The target is an outer membrane beta-barrel domain protein from Bacteroidota.

Target sequence: MLTSISILKAQETATVEVKNPPVIVETVFGDKALGFQTNFQKKLTSAPKFGIFAVSDIIGTWDKDDTDGFMVQGNITYEFAQNLNLMGGFHMATGVDIRPAVGVIYSKGSPDYVIVFNPRYYIDDNGEMEAFLMGEYKPKLSENWRFYSKIQAMYAALTNEGNPHTRSYLRLRAGVNYNEISFGLASNFEYFGSPKFNQNNFGLFVSTALF

Starting binder sequence: GDDDDDDDEEKKKKKKKRFELGIEAQKLLLQLAKLIDSPSSDKDNPPPRRADAAELKQEASNRFFSIIAYMRKNNPKHDGVFDIFTAFFKELMS

Modelled complex:
């Protein structure tokens, strides 16, 4: 993989335009927690079939006895077909140590919408499968204003017998977008472990797109 | 000296350090965005001065290797993953 990136850099003799999505930074001011997330997906100018997909997600609960949250993932991506990337990387989160991860990313977008579907597999003794889905819809209301809505959903289970649930969530956003800034209402429904213990966070969000 | 691993203060310190890792990862991602998008993406926007770009690369490298060092210390069974990511990052900065 790394040798391929170096070879592509050496072979590139013409200007290549790479259209990367912006970095998305979001803060959630919730009744149970303050959330801060950075989402990063960029293709490399010198090797445009390769990219980086990374997320850092931090959840600081107001009650010190409640579950804090953090998740960091970093993935090298390779575009093998239009809108389709292989990914390989690592994942680390509250309650789990770092694990290698592999997966496929389907992503498609326009100024009005973005759709992402990311099935993943975590390589450890038991194995774990995860499916992530995101849909964002931002139809134009006026020259500088858009409606803003987003759904994020994830379900994960171990791959051993019985496929016990490890984590799932439904995260919703609804509001408005003014140029690079989106804001409105946020609802996070979170479920943990085989008993699916529920922990929610409701409040306001502000996000910005950094080009 | 003699340290007991059952101290609640030590568990709180580990929790705080992991949370700070998430913050450091977010800072690294913002630095990488500047390196990937700004300096080399458009002939109508001149590249940054050589000194500014080198300084940004050095700062991003310092942060990356600090993060990786923490991860290796706390998760040595995955040294192979860290080796792959380190090699990729070095190529990216080269």
């Amino acid at each position: 993989m790394l040798t391929s990136i170096s070879i592509l850099k050496a072979q590139e003799t013409a200007t290549v335009e790479v259209k990367n999505p912006p970095v998305i930074v979001e803060t959630v001011f919730g009744d149970k927690a303050l959330g801060f997330q950075t989402n990063f997906q960029k293709k490399l100018t010198s090797a445009p079939k390769f990219g980086i997909f990374a997320v850092s997600d931090i959840i600081g609960t107001w009650d010190k006895d409640d579950t804090d949250g953090f998740m960091v993932q970093g993935n090298i991506t390779y575009e093998f077909a239009q809108n389709l990337n292989l990914m390989g990387g690592f994942h680390m989160a509250t309650g789990v140590d770092i694990r290698p991860a592999v997966g496929v990313i389907y992503s498609k977008g326009s100024p009005d919408y973005v759709i992402v579907f990311n099935p993943r597999y975590y390589i450890d003794d038991n194995g774990e499968m995860e499916a992530f889905l995101m849909g964002e819809y931002k139809p134009k209301l006026s020259e500088n204003w858009r409606f803003y809505s987003k759904i994020q959903a994830m379900y994960a289970a171990l791959t051993n017998e019985g496929n016990p649930h490890t984590r799932s969530y439904l995260r919703l956003r609804a509001g408005v977008n003014y140029n690079e800034i989106s804001f409105g209402l946020a609802s996070n429904f979170e479920y943990f472990g085989s008993p699916k213990f529920n922990q929610n966070n409701f409040g306001l969000f502000v996000s910005t797109a950094l080009f | 000296g003699d340290d007991d691993d059952d101290d609640d203060e030590e568990k709180k310190k580990k929790k705080k350090k992991r949370f700070e890792l998430g913050i450091e990862a977010q800072k690294l991602l913002l630095q990488l965005a500047k390196l990937i998008d700004s300096p080399s993406s458009d002939k109508d926007n001149p590249p940054p001065r050589r000194a500014d770009a080198a300084e940004l690369k050095q700062e991003a490298s310092n942060r990356f290797f600090s993060i990786i060092a923490y991860m290796r210390k706390n998760n040595p069974k995955h040294d192979g993953v860290f080796d792959i990511f380190t090699a990729f990052f070095k190529e990216l900065m080269s």

All structures and binding effects described here are computed predictions, not measurements.

Q: If we mutate the binder's isoleucine 36 to tyrosine, do we lose predicted affinity?

A: Yes, it falls. In the first helix, Ile36 rests against the target's Phe40, Lys42 and Leu44. The mutant cannot be placed reliably, so crowding by the larger ring is only a guess. The starting design remains the current lead.

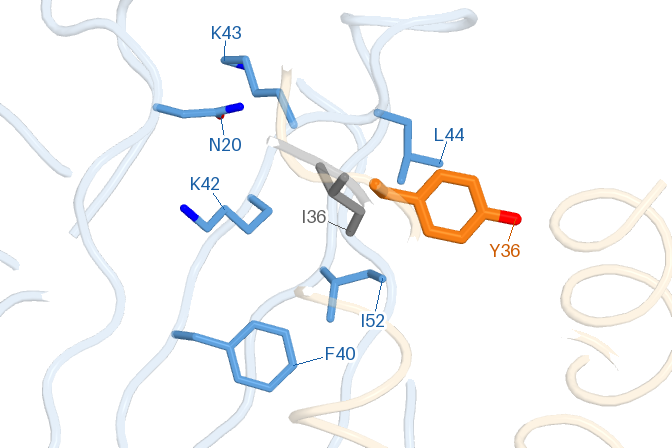
Isoleucine 36 to tyrosine, with the old side chain gray, the new one orange, and target residues including Phe40, Lys42 and Leu44 blue. Each close-up shows one of several predicted models, with close polar atoms joined by dashes; the text counts only contacts that most of the models share.

Q: What does mutating both glutamine 26 and aspartate 37 to tyrosine do to the binder?

A: It impairs predicted binding, and the trial is discarded. From the first helix, Gln26 hydrogen-bonds to target Ser56 and the Phe36 backbone, while Asp37 forms a salt bridge with target Lys42. No dependable pose emerges, and neither mutation can be blamed individually.

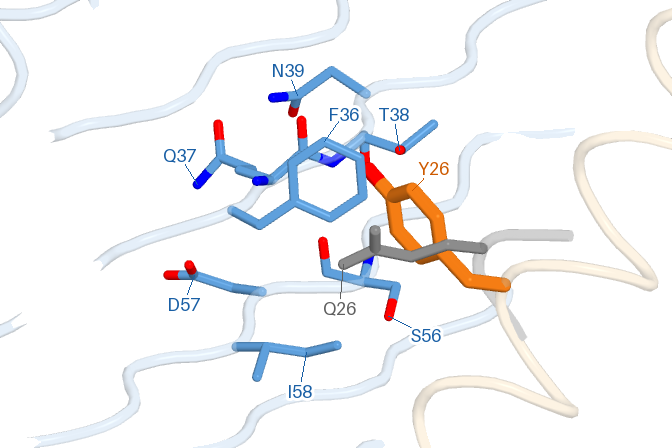
Glutamine 26 to tyrosine, overlaid on the earlier pose near target Phe36, Thr38 and Ser56.

Q: Does mutating the binder's glutamate 91 to tyrosine do anything at all?

A: Yes, it strengthens predicted binding, giving a new current lead. This third-helix position trades a hydrogen bond with target Ser6 for one with Ser46. The binder also shifts, bringing its Phe19 onto target Phe70 and its Leu32 onto Ile52 while shedding other contacts, so the benefit may not be local.

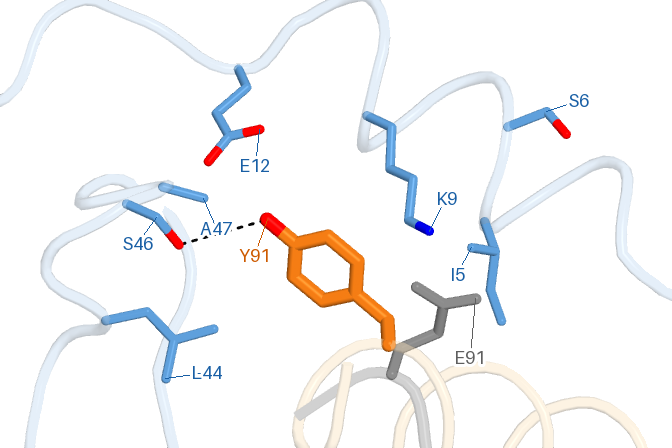
Glutamate 91 to tyrosine, with target Ser6, Leu44 and Ser46.

Q: Should mutating the binder's proline 39 to glutamate be avoided?

A: No, it boosts predicted binding and joins the current lead. Pro39, in the first helix, has no lasting target contact, whereas glutamate hydrogen-bonds to the backbone of target Thr45. Removing proline may also favor the helix.

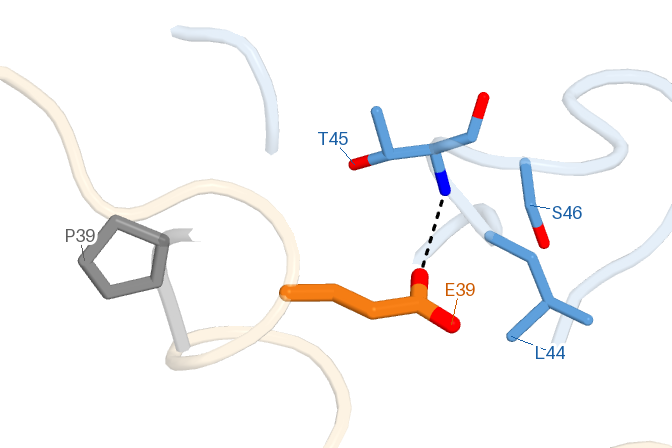
Proline 39 to glutamate, with the old binder overlaid on the new pose near target Thr45.

Q: If we mutate the binder's arginine 18 to methionine and valine 81 to isoleucine, does predicted affinity suffer?

A: No, it rises, and both mutations enter the current lead. In the first helix, Met18 gives up arginine's bonds to target Asp97 and the Thr94 backbone, and lies against Met92 and Asp97. In the third, Ile81 keeps valine's contact with target Pro100. Better nonpolar packing is plausible, but the two contributions cannot be separated.

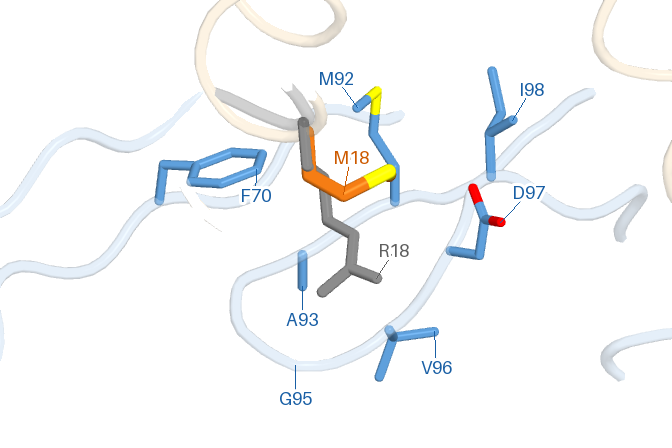
Arginine 18 to methionine, with target Phe70, Met92 and Asp97.

Q: What does mutating the binder's isoleucine 36 to lysine do?

A: It severely impairs predicted binding and is dropped. Ile36 now nestles against target Lys42, Leu44 and Ile52, and the mutant has no trustworthy pose. A positive charge probably suits neither the greasy patch nor the neighboring lysine.

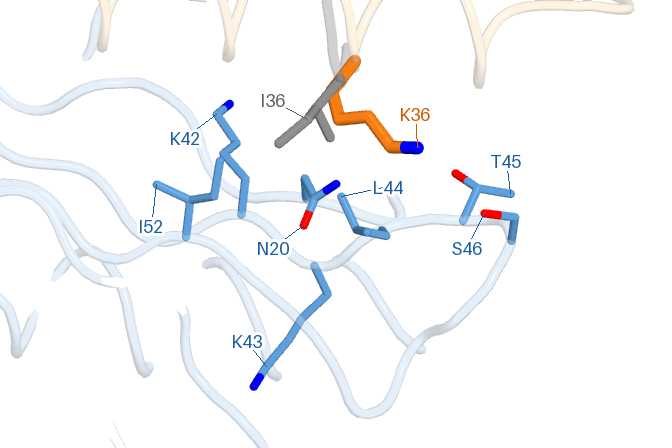
Isoleucine 36 to lysine, overlaid on the earlier pose near target Lys42, Leu44 and Ile52.

Q: Does mutating the binder's phenylalanine 82 to alanine do anything?

A: Not really; it is predicted to be about neutral, and the current lead stands. This third-helix position loses contact with target Pro100, but the binder's His78 picks up that contact, perhaps compensating.

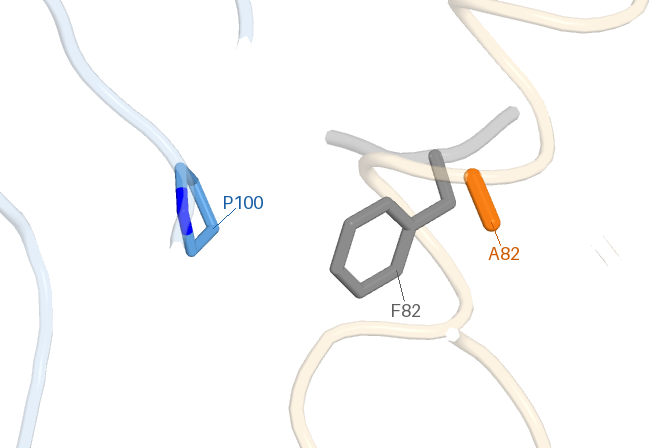
Phenylalanine 82 to alanine, with target Pro100.

Q: Should mutating the binder's aspartate 37 to serine and methionine 71 to leucine be avoided?

A: Yes, predicted binding drops sharply. Ser37 reduces the salt bridge with target Lys42 to a hydrogen bond. Leu71, in the second helix, still touches target Ile98 but loses Phe90. Either loss could matter, and neither mutation is kept.

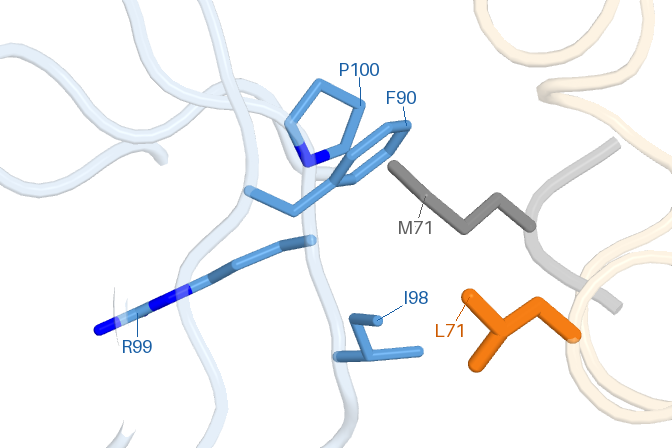
Methionine 71 to leucine, with target Phe90 and Ile98.

Q: If we mutate the binder's asparagine 74 to glutamate, do we lose predicted affinity?

A: No, it is roughly kept, and the current lead is unchanged. Asn74, in the second helix, only grazes target Asp97. Glutamate puts a like charge nearby, and the binder's Tyr70 loses its hydrogen bond to Asp97, suggesting that this bond contributes little.

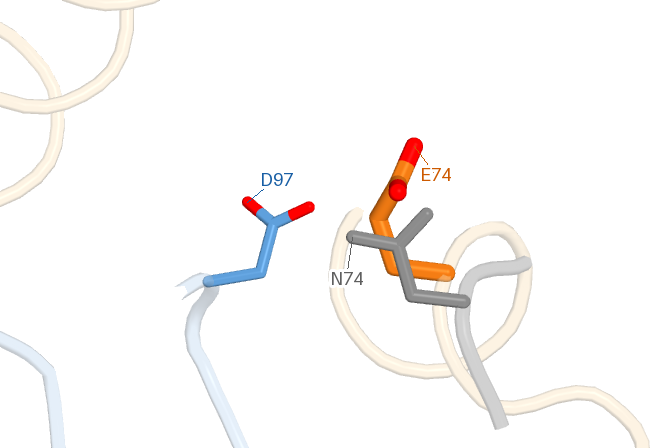
Asparagine 74 to glutamate, with target Asp97.

Q: What does mutating the binder's isoleucine 36 to glycine do?

A: It greatly impairs predicted binding and is rejected. Packing against target Lys42, Leu44 and Ile52 dwindles to a brush with Lys43 and Leu44. Since tyrosine and lysine also fare worse, this site seems to need a medium-sized, nonpolar side chain.

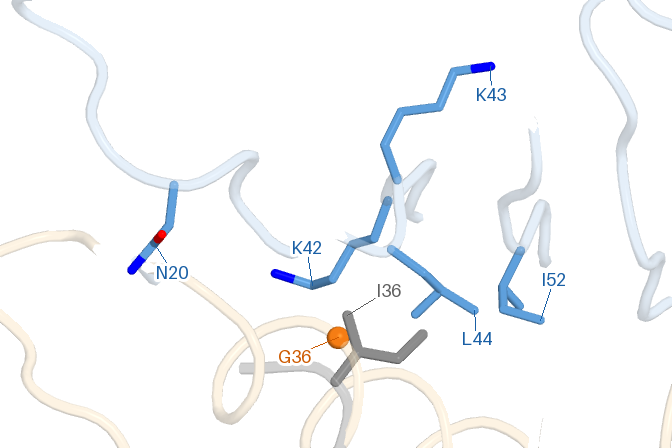
Isoleucine 36 to glycine, with target Lys42, Leu44 and Ile52.

Q: Does mutating the binder's alanine 33 to tyrosine do anything?

A: Yes, it weakens predicted binding substantially, so alanine stays. This first-helix position faces target Phe40 and Lys42. Tyrosine also reaches Leu44, but the binder shifts, its Gln26 losing contact with target Ser56 and its Leu29 with Phe40. The ring probably takes up too much room.

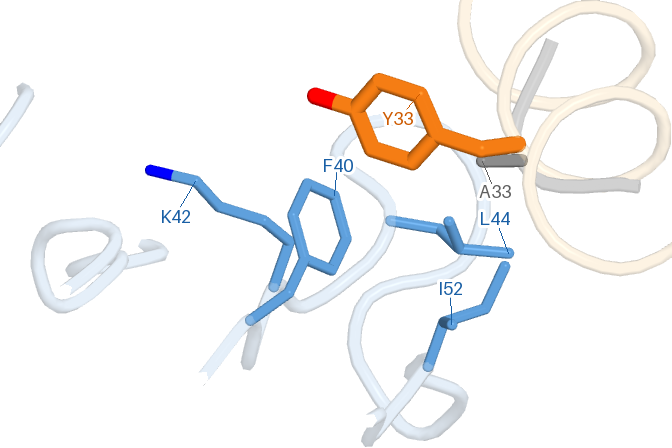
Alanine 33 to tyrosine, with the old binder overlaid on the new pose near target Phe40, Lys42 and Leu44.

Q: Should mutating the binder's asparagine 75 to threonine be avoided?

A: Not necessarily; predicted binding hardly changes, though the current lead keeps asparagine. This loop position exchanges packing on target Pro100 for a faint touch of Ile98, so its contact appears dispensable.

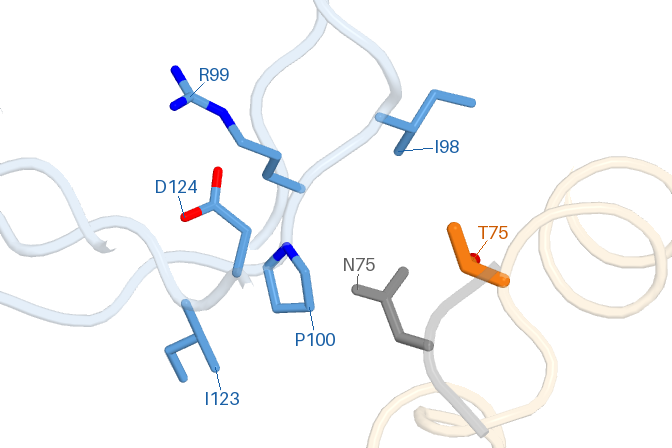
Asparagine 75 to threonine, with target Ile98 and Pro100.

Q: If we mutate the binder's alanine 25 to arginine and glutamine 26 to phenylalanine, do we lose predicted affinity?

A: Yes, it falls steeply, and both are discarded. In the first helix, Ala25 sits against target Phe90 and Gln26 hydrogen-bonds to Ser56. The mutant's placement is uncertain. Burying a charge or losing that bond could be costly, but neither is tested alone.

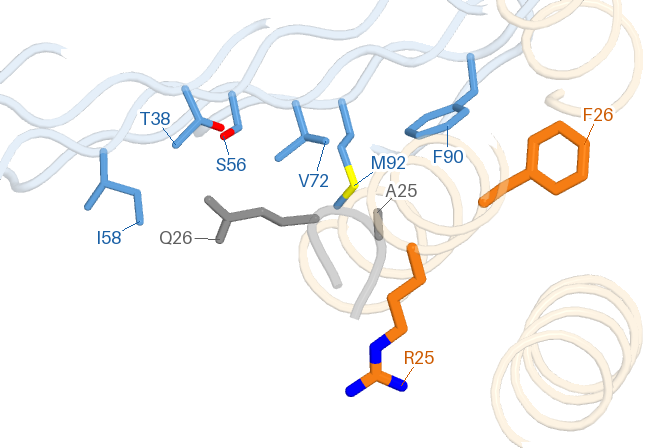
Alanine 25 to arginine and glutamine 26 to phenylalanine, overlaid on the earlier pose near target Ser56 and Phe90.

Q: What does mutating the binder's glutamate 39 to isoleucine and phenylalanine 88 to valine do?

A: It impairs predicted binding, so neither is adopted. Position 39 loses a now faint contact with target Thr45. In the third helix, Phe88 spans target Leu44, Phe50, Ile52 and Ile76, whereas valine reaches only Ile76. An underfilled patch is a likely cause, though the pairing leaves this open.

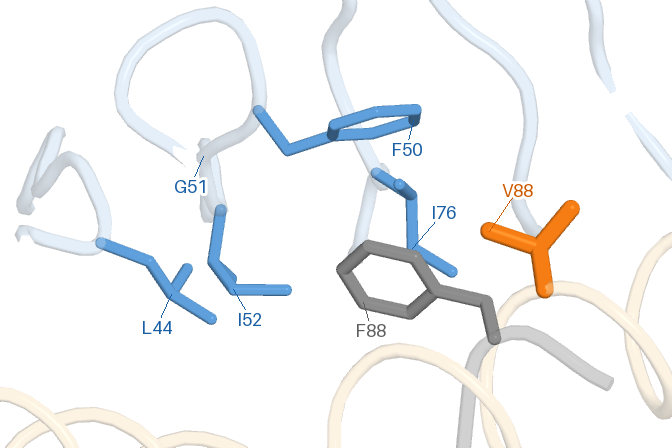
Phenylalanine 88 to valine, with target Leu44, Phe50, Ile52 and Ile76.

Q: Does mutating the binder's isoleucine 23 to methionine and alanine 33 to aspartate do anything?

A: Yes, it weakens predicted binding greatly, and the current lead stands. First-helix position 23 skims target Ile58 either way. Asp33 gains a salt bridge with target Lys42 but presses a charge against Val23 and Phe40. As with tyrosine, it may outgrow a tight site, although Met23 could contribute.

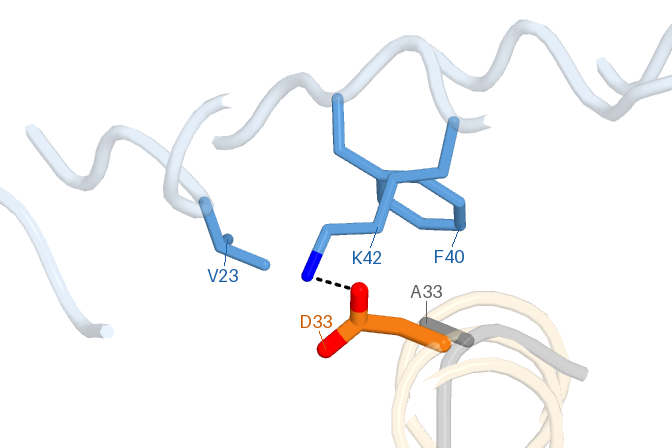
Alanine 33 to aspartate, with target Val23, Phe40 and Lys42.

Q: Should mutating the binder's leucine 29 to isoleucine and aspartate 42 to asparagine be avoided?

A: Yes, predicted binding drops heavily, and neither is retained. In the first helix, Ile29 keeps leucine's contacts with target Phe40, Ala54 and Phe90, losing only Gly74. The binder's loop position 42 has no persistent contact in either form. These small changes do not explain so large a loss.

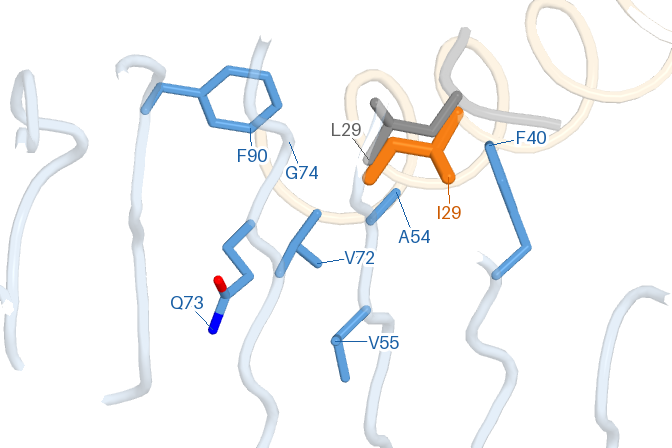
Leucine 29 to isoleucine, with target Phe40, Ala54, Gly74 and Phe90.

Q: If we mutate the binder's leucine 21 to isoleucine and glycine 22 to alanine, do we lose predicted affinity?

A: No, we gain it, and both first-helix mutations join the current lead. Ile21 keeps target Met92 but releases Ile98. Ala22 settles against target Phe70 and Met92, which glycine scarcely reaches. Its methyl group may fill a gap and steady the helix, though the credit belongs to the pair.

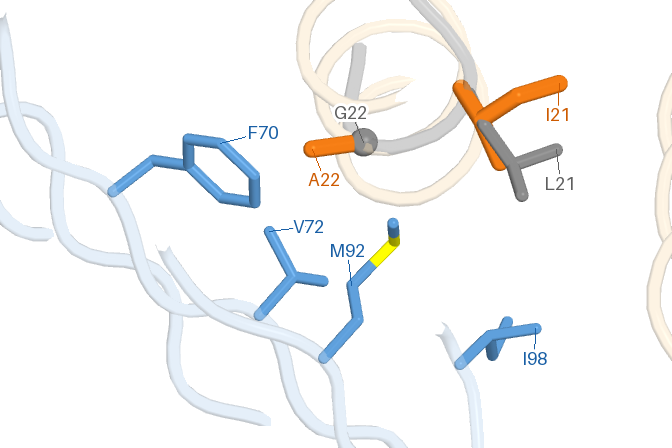
Leucine 21 to isoleucine and glycine 22 to alanine, with target Phe70, Met92 and Ile98.

That design is the best overall, with a confidently modelled interface and far better predicted binding than the start. It carries Met18, Ile21, Ala22, Glu39, Ile81 and Tyr91.

Final binder sequence: GDDDDDDDEEKKKKKKKMFEIAIEAQKLLLQLAKLIDSESSDKDNPPPRRADAAELKQEASNRFFSIIAYMRKNNPKHDGIFDIFTAFFKYLMS

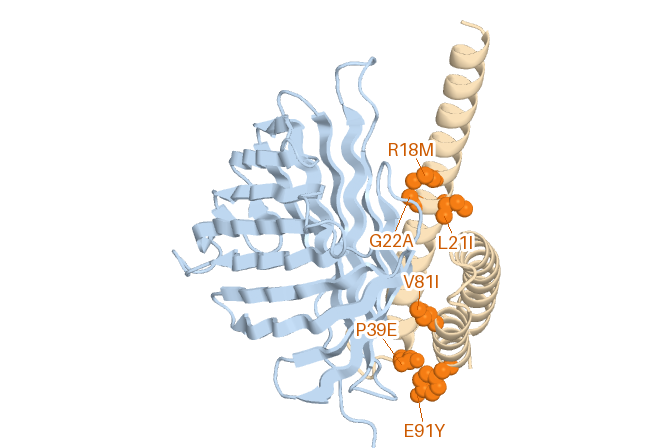
The final complex, with the target pale blue, the binder pale orange and the mutated side chains as orange spheres.

The predictions favor a closely fitted, mostly nonpolar face on the target's strands. The clearest requirement is a medium-sized aliphatic side chain at binder position 36, against target Leu44 and Ile52, with a small Ala33 against target Phe40. Paired trials more tentatively support the binder's Phe88 on the Leu44 patch, Leu29 on target Phe40, Ala25 and Met71 on target Phe90, and Met18, Ile21 and Ala22 around target Phe70 and Met92.

The favored polar contacts join binder Glu39 and Tyr91 to target Thr45 and Ser46 and, less certainly, binder Gln26 and Asp37 to target Ser56 and Lys42. Binder positions 74, 75 and 82 tolerate the mutations tried. The predictions argue against bulk or charge at binder positions 33 and 36, and against stripping away the side chain at 36.